# Replacing Side Chains in a Nanobody Against a DUF1877 Family Protein

The target was a DUF1877 family protein from *Bordetella*; the name marks a domain of unknown function, and the chain may be one domain of a longer protein.

Target sequence: MSLPNALFLARRDDAIDYVGGEGDAVRNLFEFGGITDLDLGNLYAIVTAQEFDFDQHELSPLQADADGELFELPEDLVAALADMDEADVQRIALEWSRTEELNCDEQDLIPLVQALASLARAAGGEDRVYFMQ

The binder was a nanobody of 120 residues, numbered sequentially along the chain.

Starting nanobody sequence: QVQLQESGGGLVQAGGSLRLSCAASGSTSGISYMGWYRQAPGKEREFVAGISRGGTTRYADSVKGRFTISRDNDTVYLQMNSLKPEDTAVYYCAAAGFPFVTLERFFVYWGQGTQVTVSS

Predicted complex (target, then binder):
């Protein structure tokens, strides 16, 4: 049984506890499947209007063990996501849908891009956006 | 984790009705969309209907006007009226944190399936 993907807002220690099964102090939790850290790396390049670069856009796990991987989204990605308007959401979903890894209908990605924007706008202070794989 | 428990499948004559139920249990805070897929013998699994926590519904064209999806907290129902032999399939409940349109790979939790058989 594969672990679900999740996106959420949390303080760093709470995110670590959540991945380890030790807590539930995460907010704005979204559980889903079919998205990887590489997909988020592609999104990172798209949202920042750059060519994909493994050294820059590959997400590095904050923690990885037998239970799963935890990634903190980079601050410049979060800032770019927070700045998206409706037209940006449509454009980003379209470009992301056309990556070889996803290759799907952009309408299926619009809710996920909207959720990322929402999480990014809520981030700040001690709260960061996390992806669990 | 979330567990989905389906019930209500069975054998029915064409023109009849069945009501499927799916109860979600466990840590459900991360899911907001539940729905039904079906798989007929020798065919790909296909989307049937979905409902968000806020009550927004979607239906496959093949079931519009005949099937009604509804929700009571973490239990989802599929009322199937005017059933046809073509509706014969295993029906699966599925859940996700987003209202994904029809793309099943984004659904994270799946039920075991319940058989619906519509005889002529």
């Amino acid at each position: 049984m594969s672990l679900p993907n999740a996106l959420f807002l949390a303080r760093r220690d709470d995110a670590i506890d959540y991945v380890g099964g030790e807590g539930d102090a995460v907010r704005n939790l979204f559980e889903f499947g079919g998205i990887t850290d590489l997909d988020l790396g592609n999104l990172y390049a798209i949202v920042t209007a750059q060519e994909f670069d493994f050294d820059q856009h590959e997400l590095s796990p904050l923690q990885a063990d037998a239970d799963g991987e935890l990634f903190e989204l980079p601050e410049d990605l979060v800032a770019a996501l927070a700045d998206m308007d409706e037209a940006d959401v449509q454009r980003i979903a379209l470009e992301w849908s056309r990556t070889e890894e996803l290759n799907c209908d952009e309408q299926d990605l619009i809710p996920l891009v909207q959720a990322l924007a929402s999480l990014a706008r809520a981030a700040g202070g001690e709260d960061r956006v996390y992806f669990m794989q | 984790q979330v567990q989905l428990q389906e019930s209500g499948g069975g054998l029915v004559q064409a023109g009849g009705s069945l009501r499927l139920s799916c109860a979600a249990s466990g840590s459900t805070s991360g899911i907001s969309y539940m729905g039904w897929y079906r798989q007929a013998p020798g065919k790909e699994r296909e989307f049937v209907a979905g409902i968000s926590r806020g009550g927004t519904t979607r239906y496959a064209d093949s079931v519009k006007g005949r099937f009604t999806i509804s929700r009571d907290n973490d239990t989802v129902y599929l009322q199937m009226n005017s059933l046809k032999p073509e509706d014969t399939a295993v029906y699966y409940c599925a859940a996700a944190g987003f209202p994904f349109v029809t793309l099943e790979r984004f659904f994270v939790y799946w039920g075991q399936g319940t058989q619906v058989t519509v005889s002529s």

The nanobody faced a mixed surface. A short strand of the target, Phe30 to Phe32, ran into a loop at Gly33, Gly34 and Ile35, and beside it lay a helix carrying Asp108, Pro111, Leu112 and Ala115. The site was therefore greasy in places, acidic at Glu31 and Asp108, and open to hydrogen bonds along its backbone.

Most of the nanobody's contacts came from its third binding loop, CDR3. Phe98 sat among the target's Phe30, Phe32, Pro111, Leu112 and Ala115, while Phe106 and Val108 covered neighboring ground. Gly30 in CDR1 and Gly97 in CDR3 each paired backbone to backbone with the target's Glu31.

Structures and outcomes alike were computed, not measured: each variant was judged by how favorably a structure prediction model rated its interface. Each variant was compared with the parent sequence, meaning the best design so far.

## I31F and L103P

According to the prediction, I31F and L103P together made the binder much worse at holding the target, so the parent sequence stayed unchanged. Ile31, in CDR1, had only grazed the target's Glu31. Leu103, in CDR3, had rested against the target's Cys104 and Asp108. The model could not place this variant reliably, so its new contacts cannot be read. Proline is rigid and may have disturbed the loop, but the pair was not separated.

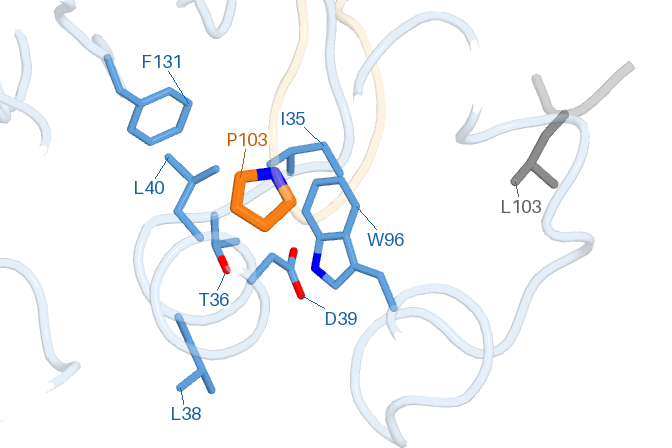
L103P laid onto the earlier design's pose, old side chain gray and new one orange, with the target's Ile35, Thr36, Leu38, Asp39, Leu40, Trp96 and Phe131 in blue. Each close-up shows one of several predicted models, with close polar atoms joined by dashes; the text follows the consensus of the predictions, so the two can differ.

## F98Y and F106Y

When F98Y and F106Y were modeled, the complex with the target was strongly destabilized, and neither replacement was kept. Both residues lie in CDR3. Phe98 had filled the greasy patch between the target's strand and helix; Phe106 had paired with Gly33 through its backbone and lain against Gly34, Ile35, Asp108 and Leu109. No dependable pose emerged. Tyrosine adds a polar hydroxyl to phenylalanine, which probably suited the greasy surroundings poorly.

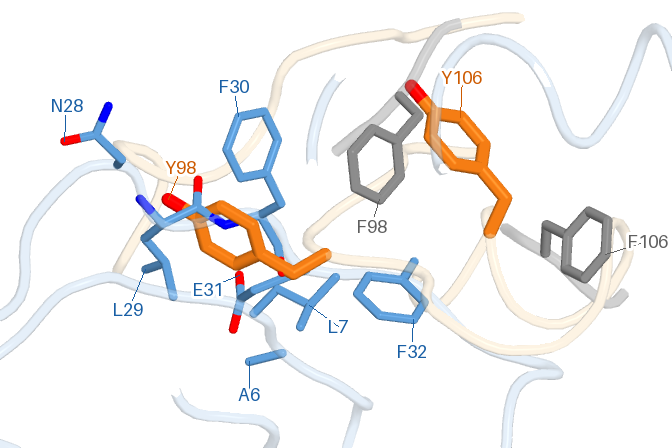
F98Y and F106Y laid onto the earlier design's pose, with the target's Ala6, Leu7, Asn28, Leu29, Phe30, Glu31 and Phe32.

## G30S and F98L

Introducing G30S and F98L gave far looser predicted binding, and the parent sequence was retained. Here the new contacts could be read. Ser30 in CDR1 exchanged the backbone pairing with the target's Glu31 for another hydrogen bond to that residue, and also lay against it. Leu98 in CDR3 still touched Phe30, Phe32 and Leu112 but lost Pro111 and Ala115. Elsewhere, the binder's Phe106 lost its backbone bond to Gly33 and its contact with Gly34. Leucine is smaller than phenylalanine, which may explain the reduced coverage, though not necessarily the whole decline.

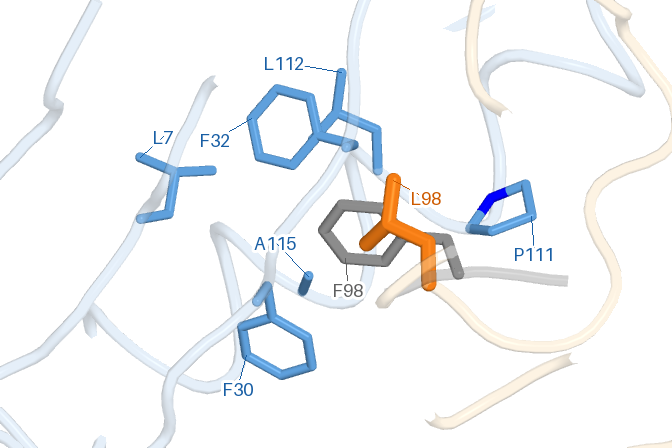
F98L, with the target's Leu7, Phe30, Phe32, Pro111, Leu112 and Ala115.

## S27A and A96P

According to the prediction, S27A and A96P made the binder much worse at holding the target, and the parent sequence stood. Ser27 in CDR1 and Ala96 in CDR3 had each made only marginal contact with the target's Glu31. With no trustworthy pose and so little contact to lose, the interface does not explain the size of the drop. The rigidity of proline at 96 is a possible cause, but an untested one.

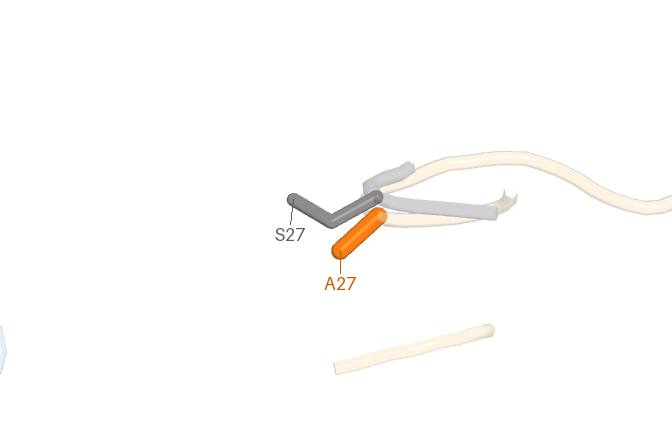
S27A laid onto the earlier design's pose, where no target residue is close enough to be drawn.

## S29T and G97D

When S29T and G97D were modeled, the complex was strongly destabilized, and both were set aside. Ser29 in CDR1 had made slight contact with the target's Leu29. Gly97 in CDR3 had contributed a backbone-to-backbone hydrogen bond with Glu31. The variant's pose was too uncertain to show what replaced them. Glycine has no side chain, so any larger residue at 97 may have crowded that close pairing.

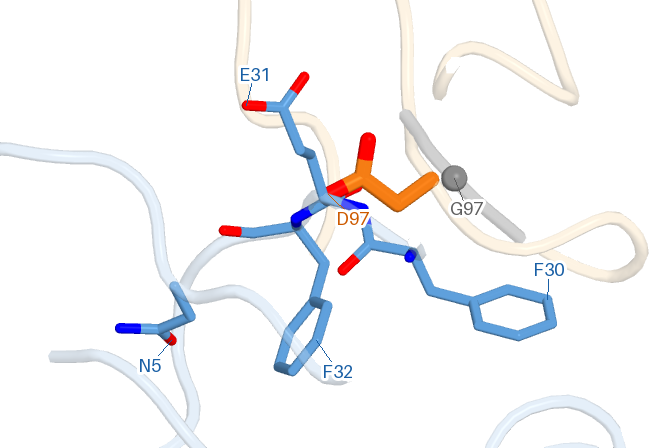
G97D laid onto the earlier design's pose, with the target's Asn5, Phe30, Glu31 and Phe32.

## F106L and V108I

With F106L and V108I introduced, predicted binding was far looser, and the parent sequence did not change. In CDR3, Phe106 had combined its backbone bond to the target's Gly33 with broad side-chain contact, while Val108 had covered Pro4, Glu31 and Phe32. The model gave no reliable placement. Isoleucine is bulkier than valine and may have fitted badly, but the effect of F106L cannot be told apart from it here.

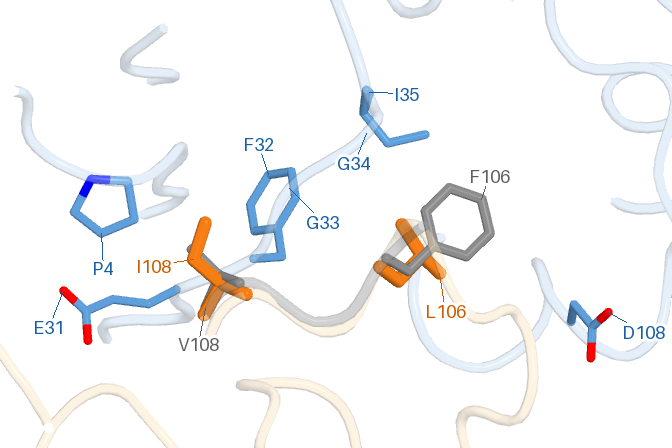
F106L and V108I, with the target's Pro4, Glu31, Phe32, Gly33, Gly34, Ile35 and Asp108.

## F98L and Y109F

According to the prediction, F98L and Y109F made the binder much worse at holding the target, so neither was carried forward. Phe98 had covered the target's greasy patch. Tyr109, also in CDR3, had both hydrogen-bonded to Glu31 and lain against it. The new arrangement could not be resolved with confidence. Phenylalanine lacks tyrosine's hydroxyl, so the link to Glu31 was probably weakened, although F98L may have contributed.

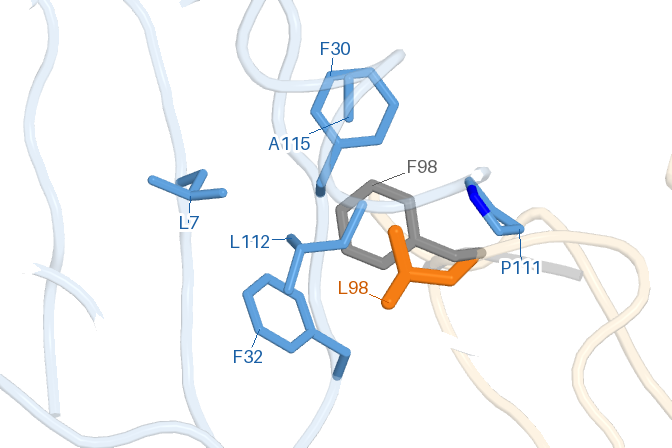
F98L, with the target's Leu7, Phe30, Phe32, Pro111, Leu112 and Ala115.

## G30S and R105K

When G30S and R105K were modeled, the complex was strongly destabilized, and the parent sequence remained in place. Gly30 had paired with the target's Glu31 through its backbone. Arg105 in CDR3 had used its side chain to hydrogen-bond to the backbone of Leu102. No clear pose was available for comparison. Serine is larger than glycine and may have upset the pairing in CDR1; lysine keeps arginine's positive charge, so its part is harder to judge.

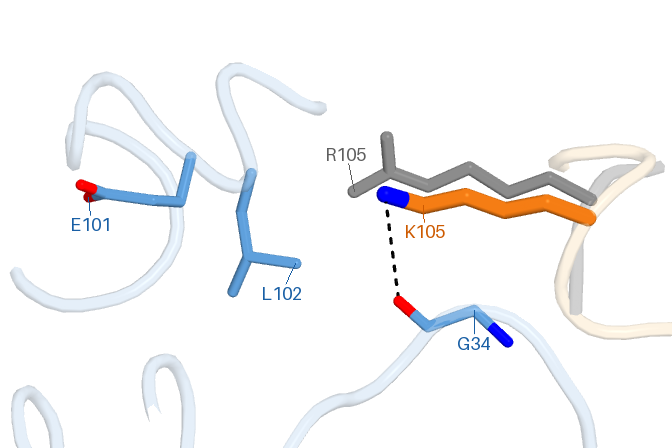
R105K, with the target's Gly34, Glu101 and Leu102.

## G97L and L103N

Introducing G97L and L103N gave far looser predicted binding, and both were dropped. Gly97 had bonded backbone to backbone with the target's Glu31, and Leu103 had rested on Cys104 and Asp108. The model was unsure where the variant sat. The bulk of leucine at 97 is a plausible cause, but asparagine also replaced a greasy side chain with a polar one at 103, and the two effects were not separated.

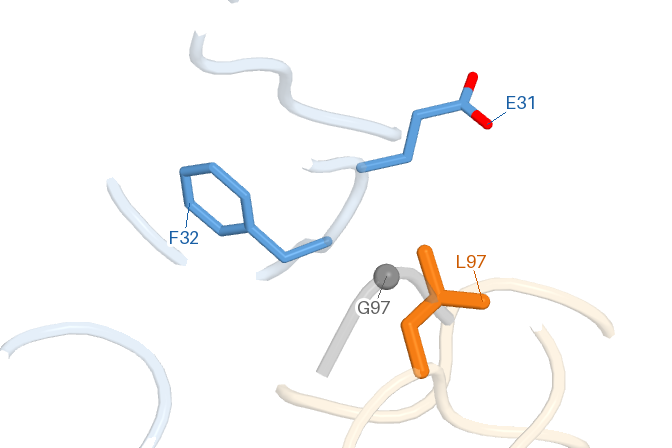
G97L, with the target's Glu31 and Phe32.

## G97H and P99V

According to the prediction, G97H and P99V made the binder much worse at holding the target, and the parent sequence was kept. Gly97 had supplied its backbone bond to the target's Glu31, while Pro99, two residues along CDR3, had rested on Pro111. The pose was again too uncertain to interpret. Histidine brings a sizeable ring to a position that had no side chain, which may have crowded the strand.

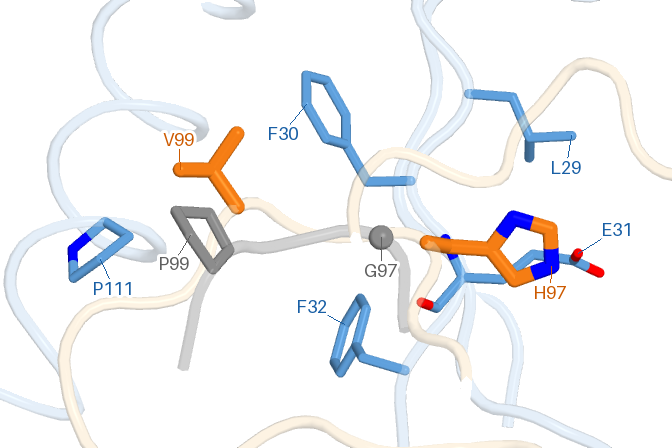
G97H and P99V laid onto the earlier design's pose, with the target's Leu29, Phe30, Glu31, Phe32 and Pro111.

## F98L and V108A

When F98L and V108A were modeled, the complex with the target was stabilized, and this variant became the new parent sequence. Leu98 kept Phe32, Pro111 and Leu112 while giving up Phe30 and Ala115. Ala108 kept Glu31 and Phe32 but released Pro4, which the binder's Tyr109 now touched. Arg105 gained a side-chain hydrogen bond to the backbone of Gly34. Against this, Leu103 lost Cys104 and Phe106 lost Gly34. Both new side chains are smaller, and may have let their neighbors settle closer. The credit belongs to the pair.

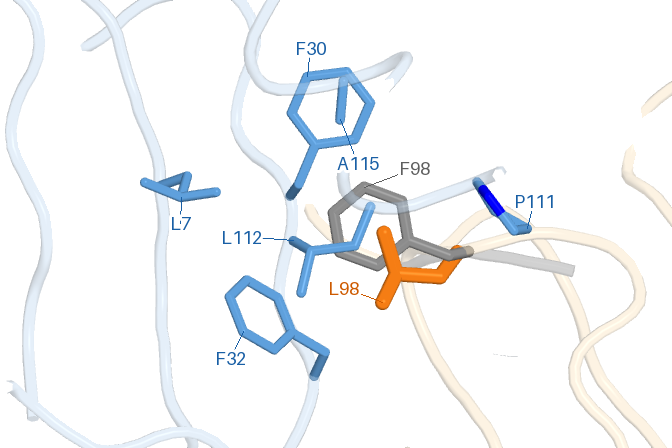
F98L, with the target's Leu7, Phe30, Phe32, Pro111, Leu112 and Ala115.

## S27D and G97L

With S27D and G97L added to the new parent sequence, predicted binding was far looser, and that parent was retained. Ser27 had barely met the target's Glu31, whereas Gly97 still held its backbone bond to the same residue. No firm pose came out of the model. Leucine's size at 97 may again have been the problem, but aspartate also brought a negative charge near an acidic residue.

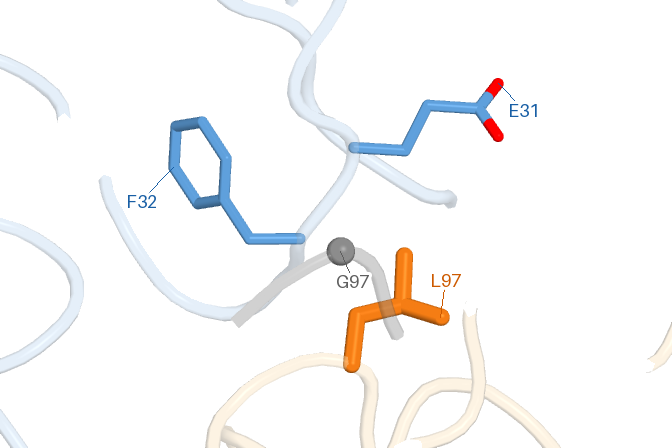
G97L, with the target's Glu31 and Phe32.

## R105K and F106L

According to the prediction, R105K and F106L made the binder better at holding the target, and both joined the parent sequence. Lys105 kept its backbone pairing with Gly34 and its side-chain bond to that residue's backbone, and now lay against Gly34 too; it lost arginine's bond to Leu102. Leu106 kept its backbone bond to Gly33 and its contacts with Ile35 and Asp108, losing only Leu109. Nearby, Leu103 regained Cys104 and gained a backbone hydrogen bond to Asp108. The smaller leucine may have eased the loop into place, but neither replacement was isolated.

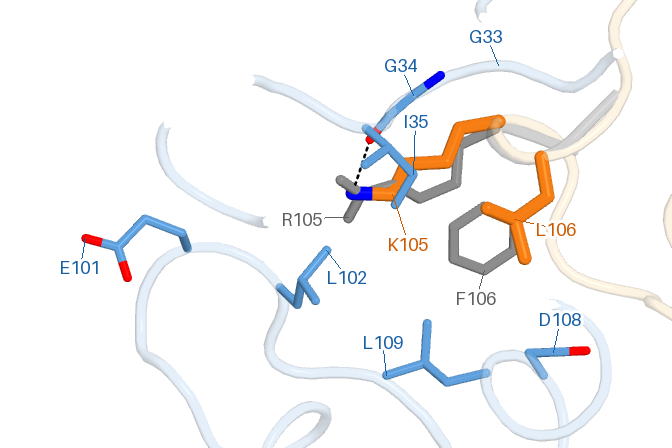
R105K and F106L, with the target's Gly33, Gly34, Ile35, Glu101, Leu102, Asp108 and Leu109.

## L103N and L106F

When L103N and L106F were modeled, the complex was essentially unaffected, and the parent sequence was left as it was. Asn103 kept its backbone bond to the target's Asp108 but lost side-chain contact with Cys104 and Asp108. Phe106 kept everything Leu106 had held and added Cys104 and Leu109, while the binder's Pro99 met Pro111. The larger phenylalanine may have made up for what the polar asparagine gave away.

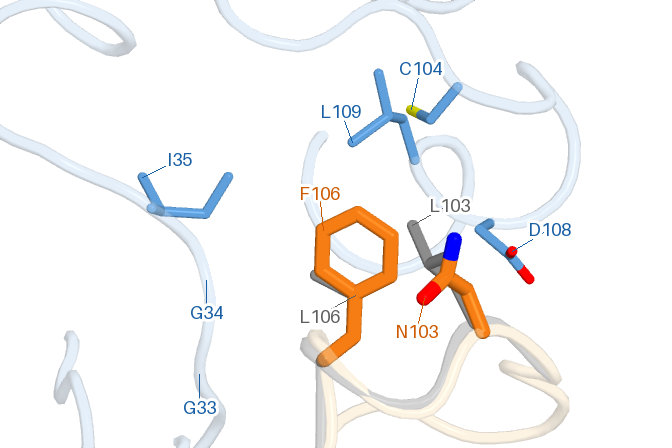
L103N and L106F, with the target's Gly33, Gly34, Ile35, Cys104, Asp108 and Leu109.

## L103K and Y109H

Introducing L103K and Y109H gave far looser predicted binding, and neither entered the parent sequence. Lys103 still touched Asp108 but lost Cys104 and its backbone bond to Asp108. His109 kept Pro4 and a hydrogen bond to Glu31, yet no longer lay against Glu31. The binder's Thr102 also lost both of its hydrogen bonds to Asp108. Lysine's charge should attract Asp108, but that apparently did not make up for the lost contacts.

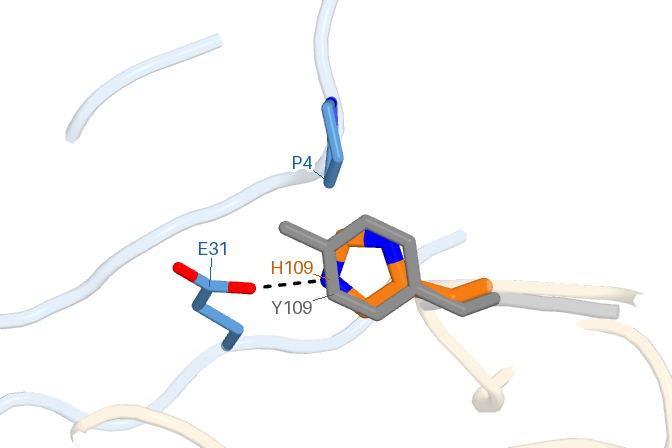
Y109H, with the target's Pro4 and Glu31.

## G97N and L98Y

According to the prediction, G97N and L98Y made the binder much worse at holding the target, so the parent sequence held its place. Gly97 had kept its backbone bond to Glu31, and Leu98 had rested on Phe32, Pro111 and Leu112. The variant could not be placed with confidence. Asparagine adds bulk where there was none, and tyrosine brings a polar group to a greasy patch; either could have done the harm.

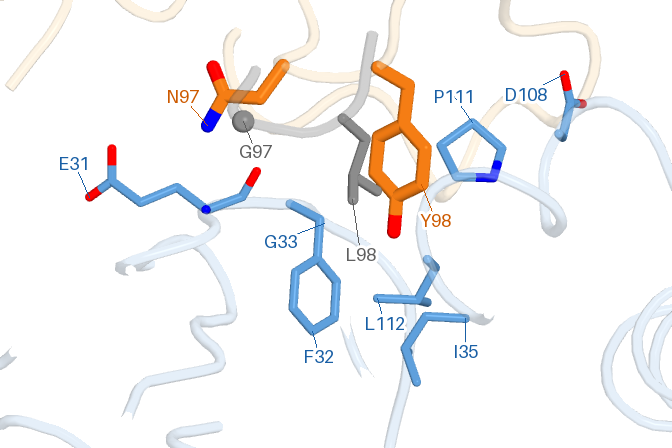
G97N and L98Y, with the target's Glu31, Phe32, Gly33, Ile35, Asp108, Pro111 and Leu112.

## S27D and L106F

When S27D and L106F were modeled, the complex was destabilized, plainly though not drastically, and the parent sequence was unchanged. Asp27 made the same marginal contact with the target's Glu31 as serine had. Phe106 kept Leu106's contacts and added Leu109, but the binder's Leu103 lost its backbone bond to Asp108. Repulsion between the negative charges of Asp27 and Glu31 may have contributed, though the pair was not split.

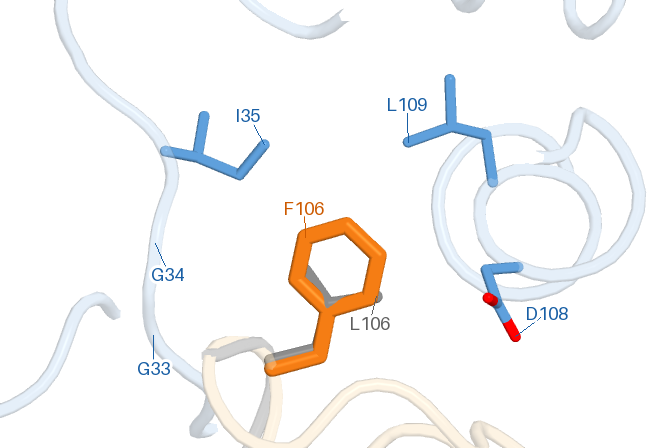
L106F, with the target's Gly33, Gly34, Ile35, Asp108 and Leu109.

## The best design

The best design overall carried F98L, V108A, R105K and F106L, and was predicted to bind far better than the starting nanobody. Its computed interface was confident; whether it binds in reality is unknown.

Final nanobody sequence: QVQLQESGGGLVQAGGSLRLSCAASGSTSGISYMGWYRQAPGKEREFVAGISRGGTTRYADSVKGRFTISRDNDTVYLQMNSLKPEDTAVYYCAAAGLPFVTLEKLFAYWGQGTQVTVSS

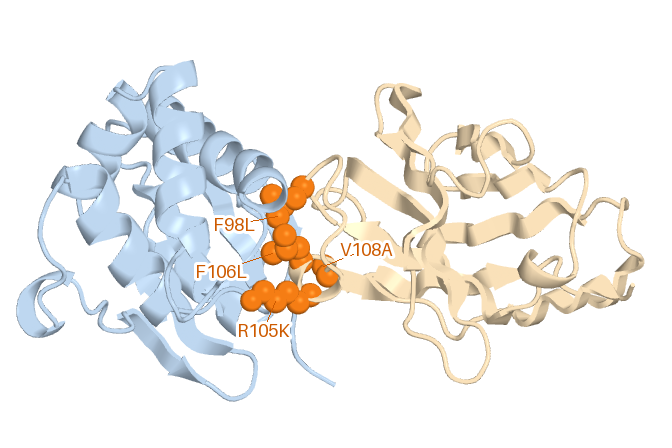
The whole final complex, target pale blue and binder pale orange, with the side chains that differ from the start shown as orange spheres.

## What this target wants from a binder

The predictions favor a CDR3 that lies close to the target's strand and helix, with compact greasy side chains and many backbone hydrogen bonds. Glycine looks best at 97: aspartate, leucine, histidine and asparagine all accompanied large losses, though always beside a second replacement. Glycine at 30 is also favored, with serine the only alternative tried.

At 98, the greasy patch of Phe32, Pro111 and Leu112 appears to want a greasy side chain. Leucine succeeded alongside V108A but failed in two other pairings, so its benefit depended on its company; tyrosine failed both times. At 108, small alanine belonged to an improved pair, whereas bulkier isoleucine belonged to a failed one.

Lysine at 105 suits the backbone of Gly34, and leucine at 106 suits Ile35 and Asp108, but their gain came together and each had failed in an earlier pairing. Phenylalanine at 106 remains a reasonable alternative. At 103, leucine serves Cys104 and Asp108 well; asparagine was tolerated once, while proline and lysine appeared only in failed pairs. Tyrosine at 109 is worth keeping for its contacts with Pro4 and Glu31.

What the predictions advise against is bulk at the two glycines, a tyrosine hydroxyl in the greasy patch and, more tentatively, added negative charge near Glu31. Since every variant carried two replacements, testing them singly would show which of these lessons stand on their own.